# Nanobody designs against a PemK/MazF family toxin

The target is a type II toxin-antitoxin system PemK/MazF family toxin from Cyanophyceae.

Target sequence: MSEMIKFLSYGDIVLVALPSNQPQGHEQEGKKPAIIVGIPKGVTRYPLILLAPLTSKIGKWALENPLMYPKLSPRVDALPQESVVLLDQIRAVDVKRVISYLGSLTSNEYELIQNGLSKIFNINGA

Starting nanobody, numbered sequentially along the chain: QVQLVESGGGLVQAGGSLRLSCAASGFTFIILEMRWYRQAPGKEREWVAAILGLNGNTYYADSVKGRFTISRDNAKNTVYLQMNSLKPEDTAVYYCNVLVRLGPFSTEDYWGQGTQVTVSA

Modelled complex:
């Protein structure tokens, strides 16, 4: 039983320790802010959650694809700089990798993420 | 409805110790963080310490590091502040604060009424 999962929700901004053993390609690693985009329900094999990392390094690639890279405004206590969500880097991590809770997105902010997720996962023929 | 009751304040000589308690009742929500703040006369309220519900990690203001310890008893929904090596500048009203989850996009702070700590020279 994972006591930690009850404290978490989709739309949470968390600081996580991403795996760095064998980084390949452009995957994120180290201690990073991330958005919880999924918490598996019911009896599961492992206490995993689904995260999308954030970056404040916003280039042309993000501005030209806002569906995959939704923009979040700064938050003094959580995200000191404007950031984008990397929906193309969603990953499953053990809940023990969550270091701290930084805050929660508003429903309007999470709607941007939901729209991108619908496209990535081809939900409702999107 | 969450209610917070602080106790353990009082008068103590410099160098002494006190242990503050804050009991949360009416619990129907997940408590994300439990915190202590203080307010000295003529000053703004300042954060002192926090403990996370998620993993029990603790954090301290620089002015109290090494002297104060925050802890909790989840069975009693109670947070404690052990204050050692007290100084006159620690004199303040100490407030308990909890951050509660109301829903996926909604949290709320609850505050206690405070307990007076007075440290005499």
């Amino acid at each position: 039983m994972s006591e930690m999962i009850k404290f978490l929700s989709y739309g949470d901004i968390v600081l996580v320790a991403l795996p760095s053993n064998q980084p390949q390609g452009h995957e994120q690693e180290g201690k990073k802010p991330a958005i919880i985009v999924g918490i598996p329900k019911g009896v599961t094999r492992y206490p995993l959650i689904l995260l999308a990392p954030l970056t404040s390094k916003i280039g042309k690639w993000a501005l030209e694809n806002p569906l995959m890279y939704p923009k979040l405004s700064p938050r003094v206590d959580a995200l000191p700089q404007e950031s984008v969500v990397l929906l193309d880097q969603i990953r499953a991590v053990d809940v023990k990798r969550v270091i701290s809770y930084l805050g929660s997105l508003t429903s309007n902010e999470y709607e941007l993420i939901q729209n991108g997720l619908s496209k990535i996962f081809n939900i409702n023929g999107a | 409805q969450v209610q917070l009751v602080e106790s353990g304040g009082g008068l103590v000589q410099a160098g002494g110790s006190l242990r503050l308690s804050c009991a949360a009742s009416g619990f129907t929500f997940i408590i994300l963080e439990m915190r202590w703040y203080r307010q000295a006369p003529g000053k703004e309220r300042e954060w002192v310490a926090a403990i996370l519900g998620l993993n029990g990690n603790t954090y301290y203001a620089d002015s109290v590091k090494g002297r104060f310890t925050i802890s909790r008893d989840n069975a009693k929904n109670t947070v404690y502040l052990q204050m050692n090596s007290l100084k006159p500048e620690d004199t303040a009203v100490y407030y308990c604060n909890v951050l509660v989850r109301l829903g996926p996009f909604s949290t709320e702070d609850y505050w206690g009424q405070g307990t007076q700590v007075t440290v005499s020279a």

All structures and binding effects described here were computed, not measured.

## CDR contacts around target Phe7 and Tyr101

L32R+L54V made predicted binding much weaker, and the complex could not be modelled reliably. Binder Leu32 had packed against target Phe7 and Tyr101, and Leu54 against target Met4, Phe7, Leu8 and Val98. A charge between aromatic rings and a shorter side chain may both have suited this greasy surface poorly.

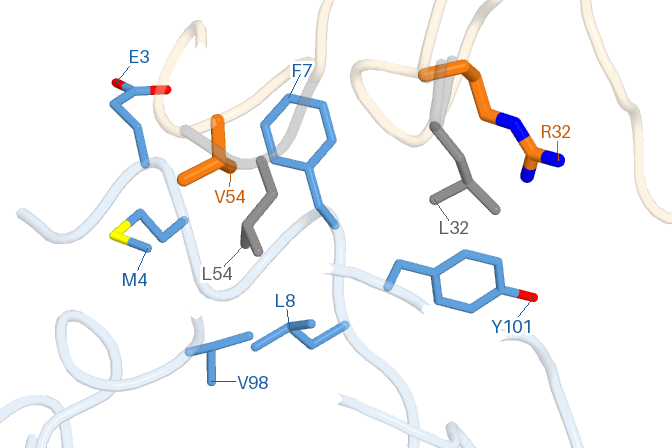
L32R+L54V on the parent pose near target Met4, Phe7 and Tyr101, with old side chains gray, new ones orange and target residues blue. The close-ups each come from a single predicted structure, whose polar contacts are dashed; the text goes by what most predictions agree on, which may be fewer bonds.

With N55R+L99Q, predicted binding was far weaker and no dependable pose emerged. Binder Asn55 had hydrogen-bonded to the backbone of target Ile99, while Leu99 lay against target Tyr101. Long arginine may have overshot that backbone, and glutamine offered the ring a more polar partner.

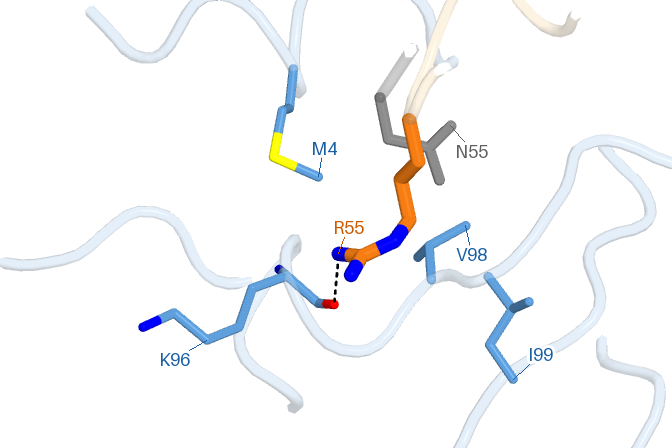
N55R near target Lys96, Val98 and Ile99.

## CDR3 and target Tyr10 and Asp12

L54W+P104Y+F105D greatly weakened predicted binding. Binder Pro104 and Phe105 had both packed on target Tyr10, with Phe105 also reaching Thr106, Ser107 and Tyr110. The nanobody docked differently: Trp54 left the Phe7 patch for target Asp77 and Ser104, Tyr104 hydrogen-bonded to target Ser56 and Ser83, and Asp105 made only glancing contact. These interactions apparently could not replace the original hydrophobic packing.

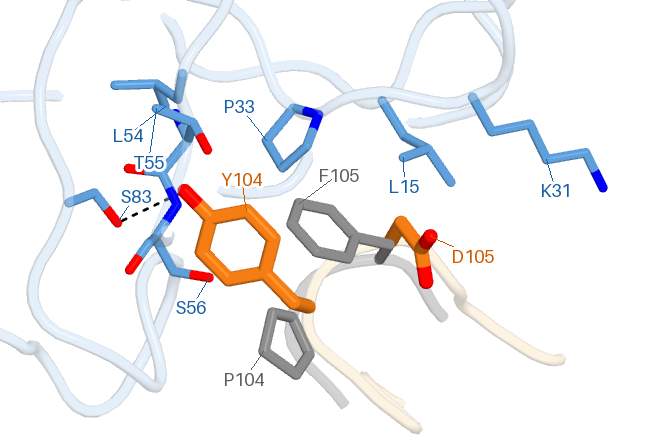
P104Y+F105D near target Pro33, Ser56 and Ser83, with the parent laid onto the new pose.

Predicted binding was weaker with I30E+L54Y+R101K. Binder Lys101 kept arginine's salt bridge to target Asp12 and hydrogen bond to the Phe7 backbone, adding one to Ser9. However, the pose shifted: Glu30 lost isoleucine's packing on target Lys6 and Phe7, Tyr54 only grazed target Ile99, and the contacts of binder Asn55 and Pro104 disappeared. New packing by binder Ile31 and Thr107 seemingly did not compensate.

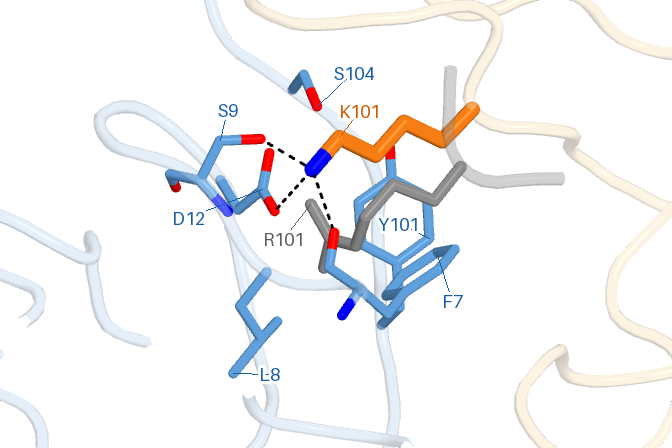
R101K near target Phe7, Ser9 and Asp12, with the parent laid onto the new pose.

R101Q+P104S gave much weaker predicted binding, with no clear placement of the nanobody. Neutral glutamine could not preserve the salt bridge to target Asp12, and serine offered target Tyr10 less nonpolar surface than proline.

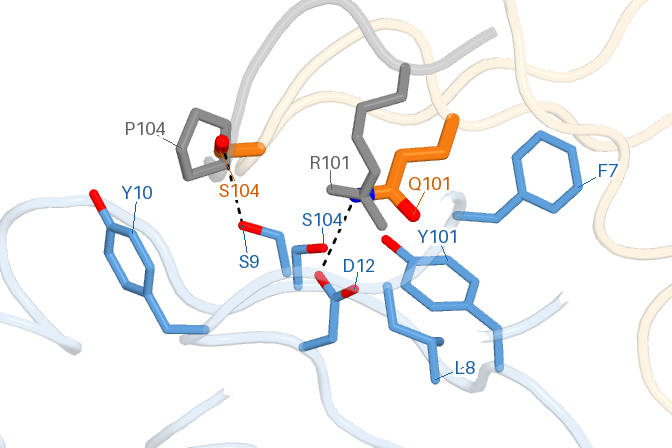
R101Q+P104S near target Tyr10 and Asp12.

For F105Y+T107S, predicted binding was again far weaker and the pose uncertain. Binder Thr107 had only brushed target Tyr101 and Ser104. Phe105's site between target Tyr10 and Tyr110 may have had no room for a hydroxyl, although the two changes were not tested separately.

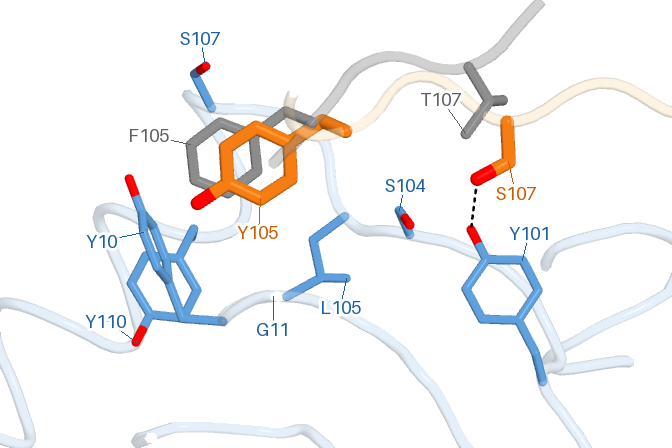
F105Y+T107S near target Tyr10, Ser104 and Tyr110.

G53S+R101Y left predicted binding much weaker, without a reliable complex. Binder Gly53 had scarcely contacted target Phe7, so losing the positive charge opposite target Asp12 seemed the likelier cause.

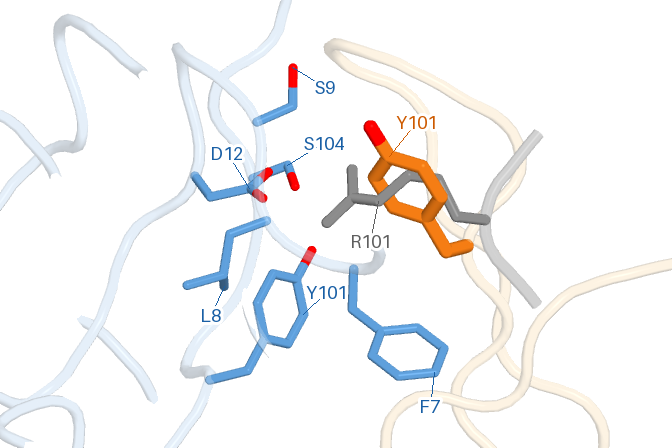
R101Y near target Phe7 and Asp12.

## CDR1 and CDR2 beside target Phe7 and Ile99

L32Y+E33S sharply weakened predicted binding and left the pose unresolved. Tyrosine may have been too bulky for binder Leu32's place against target Phe7 and Tyr101. Binder Glu33 had made only slight contact with that tyrosine.

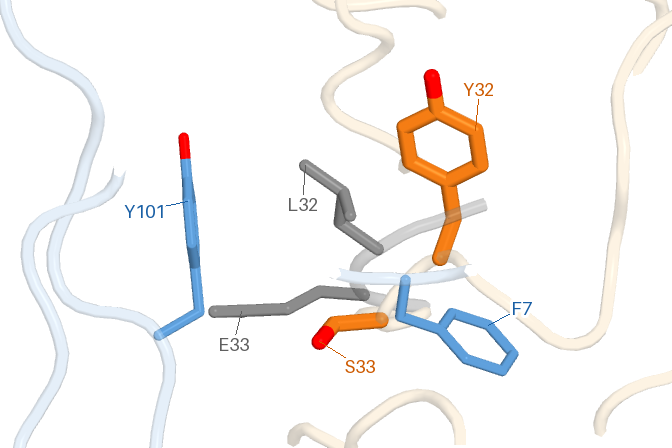
L32Y+E33S on the parent pose near target Phe7 and Tyr101.

Predicted binding was far weaker for I30A+L54S+N55S, which had no convincing pose. All three side chains shrank, probably reducing cover over target Phe7 and putting the Ile99 backbone out of reach.

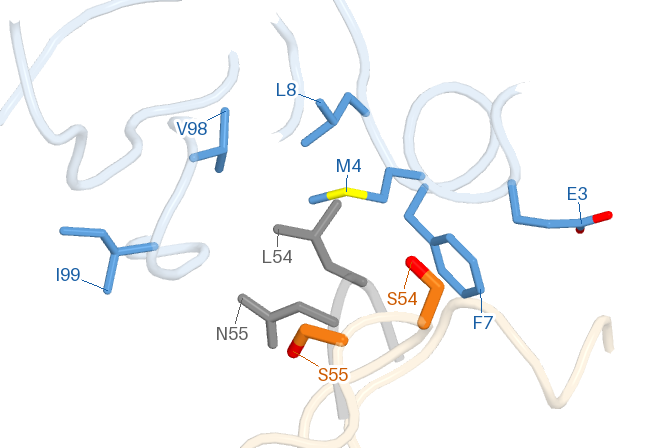
L54S+N55S on the parent pose near target Met4, Phe7 and Ile99.

L54I+N55D also produced much weaker predicted binding and an uncertain complex. Isoleucine kept the hydrophobic character facing target Met4 and Phe7. Aspartate, unlike asparagine, could not donate a side-chain hydrogen bond, which may have mattered beside the backbone of target Ile99.

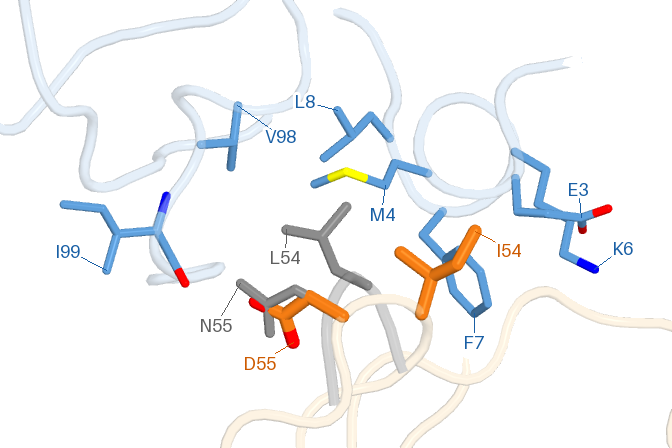
L54I+N55D on the parent pose near target Met4, Phe7 and Ile99.

With N55I+N57V, predicted binding became much weaker and the nanobody found no consistent position. Binder Asn57 had only skimmed target Ile99, but Asn55 had hydrogen-bonded there, which neither nonpolar side chain could do.

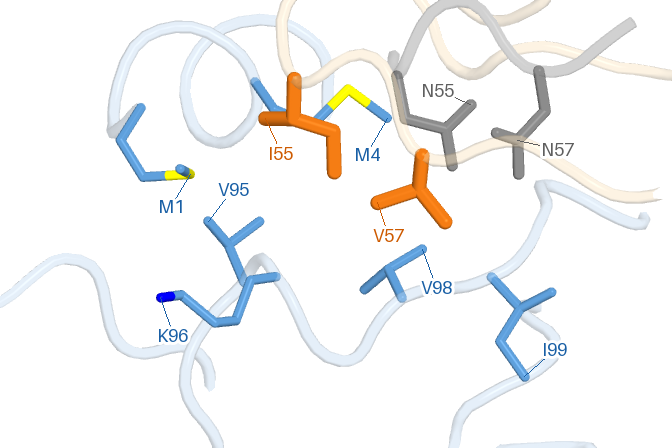
N55I+N57V near target Lys96, Val98 and Ile99.

## The loops facing target Phe7, Asp12 and Ser100

G53L+R101T+T107M made predicted binding far weaker, with no trustworthy pose. Binder positions 53 and 107 had contributed little contact, whereas threonine at 101 lacked both the reach and the charge to pair with target Asp12.

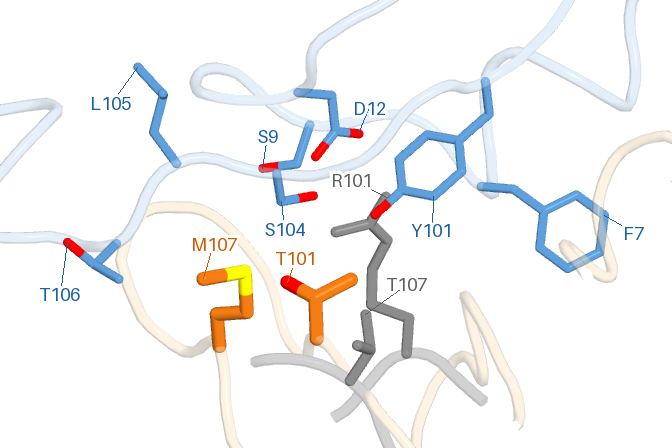
R101T+T107M near target Asp12, Tyr101 and Ser104.

Much weaker predicted binding and an undefined pose followed I31E+L52H+N55I. The changes put a charge at the binder's light contact with target Phe7, made Leu52's contact with target Ser100 more polar, and again removed Asn55's amide. Any of these could have contributed.

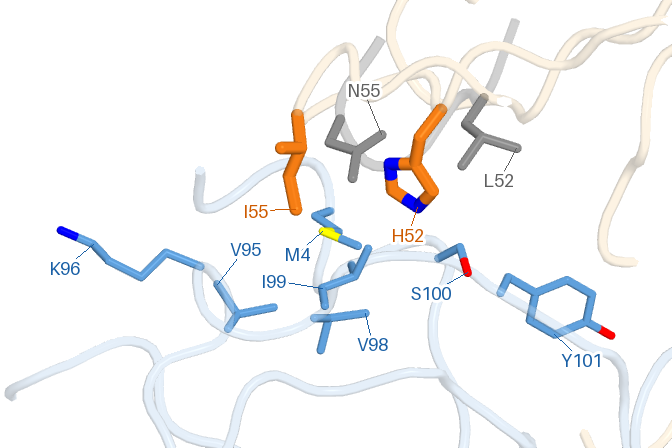
L52H+N55I near target Ile99 and Ser100.

I30F+R101Q+F105N weakened predicted binding greatly, leaving no credible complex. Besides enlarging the side chain against target Lys6 and Phe7, it removed two likely anchors: the charge facing target Asp12 and the ring against target Tyr10 and Tyr110.

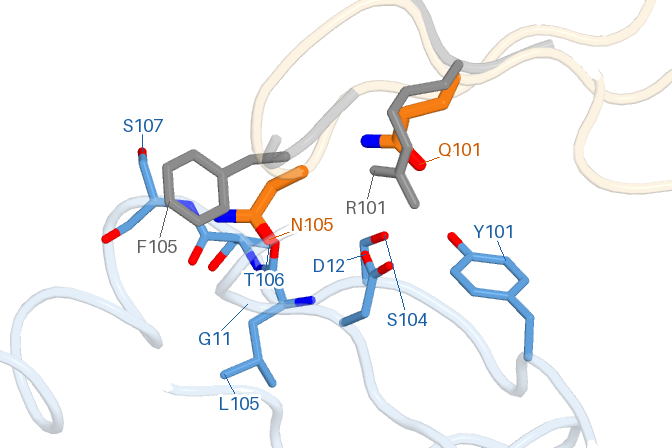
R101Q+F105N on the parent pose near target Asp12, Thr106 and Ser107.

## Packing around target Phe7, Tyr10 and Tyr101

G53M+P104V made predicted binding stronger. Binder Met53 packed on target Phe7, which glycine had hardly reached, while Val104 kept proline's contact with target Tyr10. Binder Tyr59 also gained packing on target Ser100. Fuller cover of Phe7 was a plausible explanation, but neither change was isolated. This design became the parent sequence.

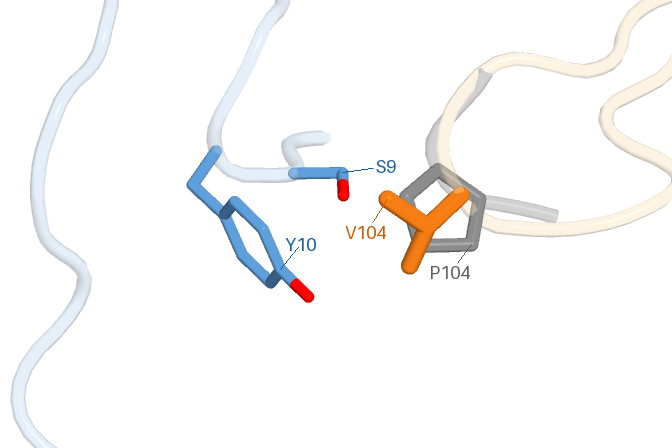
P104V near target Ser9 and Tyr10.

On the new parent sequence, L52I+R101G+T107N gave far weaker predicted binding and no settled pose. Binder position 52 stayed hydrophobic beside target Ser100, and Thr107 had been peripheral. Glycine removed the salt bridge to target Asp12, probably the main cost.

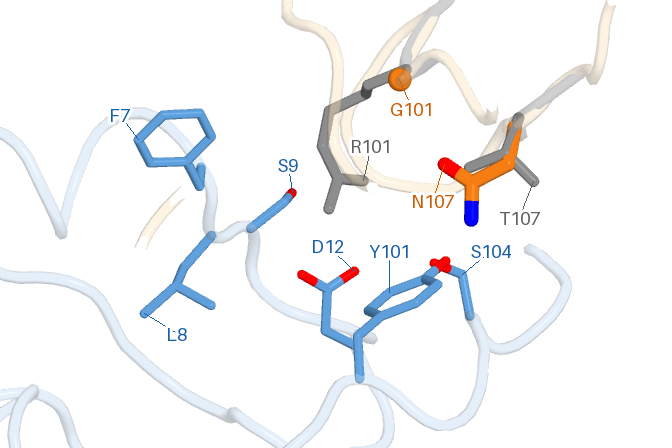
R101G+T107N on the parent pose near target Phe7, Asp12 and Ser104.

With F29G+L54I+L99F, predicted binding was stronger, and the changes were kept. Binder Ile54 retained target Met4, Phe7 and Leu8, exchanging Val98 for Val95, while Phe99 extended the packing on target Tyr101 to Gly103. Binder Glu33 gained hydrogen bonds to target Ser100 and the Tyr101 backbone, although binder Asn57 and Tyr59 lost theirs to the Ile99 backbone and Tyr59 left Ser100. Binder position 29 made no lasting contact before or after, so contacts did not explain its role. Isoleucine's fit here suggested that N55D had been the problem in L54I+N55D, though the parent sequences differed.

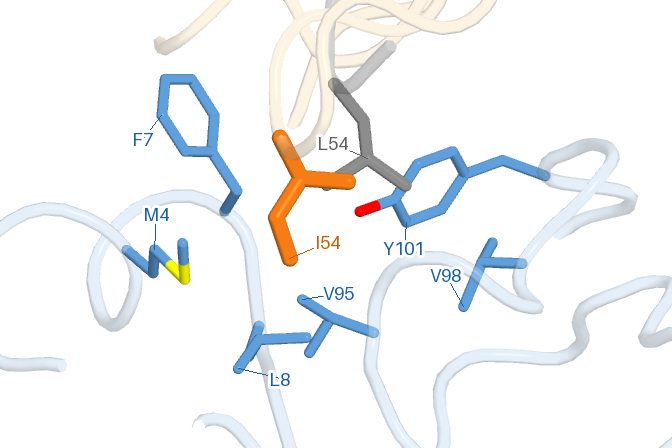
L54I near target Met4, Phe7, Leu8 and Val95.

## The whole interface

The best design combined F29G+G53M+L54I+L99F+P104V. Its interface was modelled with confidence, and predicted binding was much stronger than at the start.

Final sequence: QVQLVESGGGLVQAGGSLRLSCAASGFTGIILEMRWYRQAPGKEREWVAAILMINGNTYYADSVKGRFTISRDNAKNTVYLQMNSLKPEDTAVYYCNVFVRLGVFSTEDYWGQGTQVTVSA

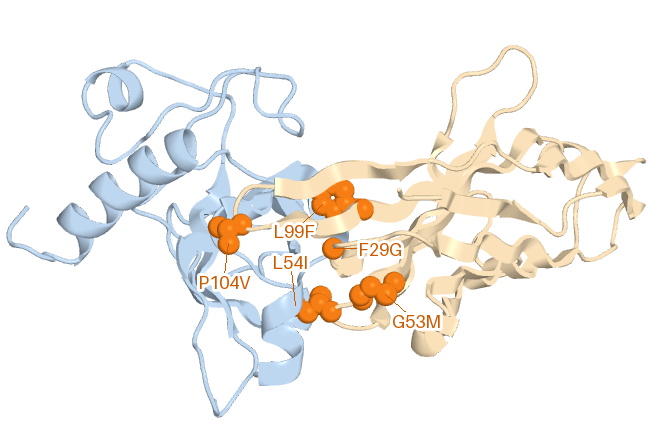
The final complex, with the target pale blue, the binder pale orange and side chains that differ from the start as orange spheres.

The predictions favored hydrophobic cover of target Phe7 by binder Ile30, Leu32, Met53 and Ile54, with leucine also fitting at 54. Binder Leu52 lay along target Val98 to Tyr101, and Phe99 against that tyrosine. Around target Tyr10, they favored phenylalanine at binder position 105 and compact, nonpolar valine or proline at 104.

The favored polar contacts were a positive charge at binder position 101, with arginine pairing with target Asp12, and asparagine at 55, which ended up hydrogen-bonded to the backbone of target Val95 and Val98. Binder Glu33, Arg35, Asn57 and Tyr59 added backbone hydrogen bonds along target Lys96 to Tyr101.

Every design that replaced binder Asn55, Arg101 or Phe105 had weaker predicted binding, as did those with charged residues at 30 to 32 or large aromatics at 32 or 54. Because changes always came in combination, these are patterns to avoid rather than proven individual effects.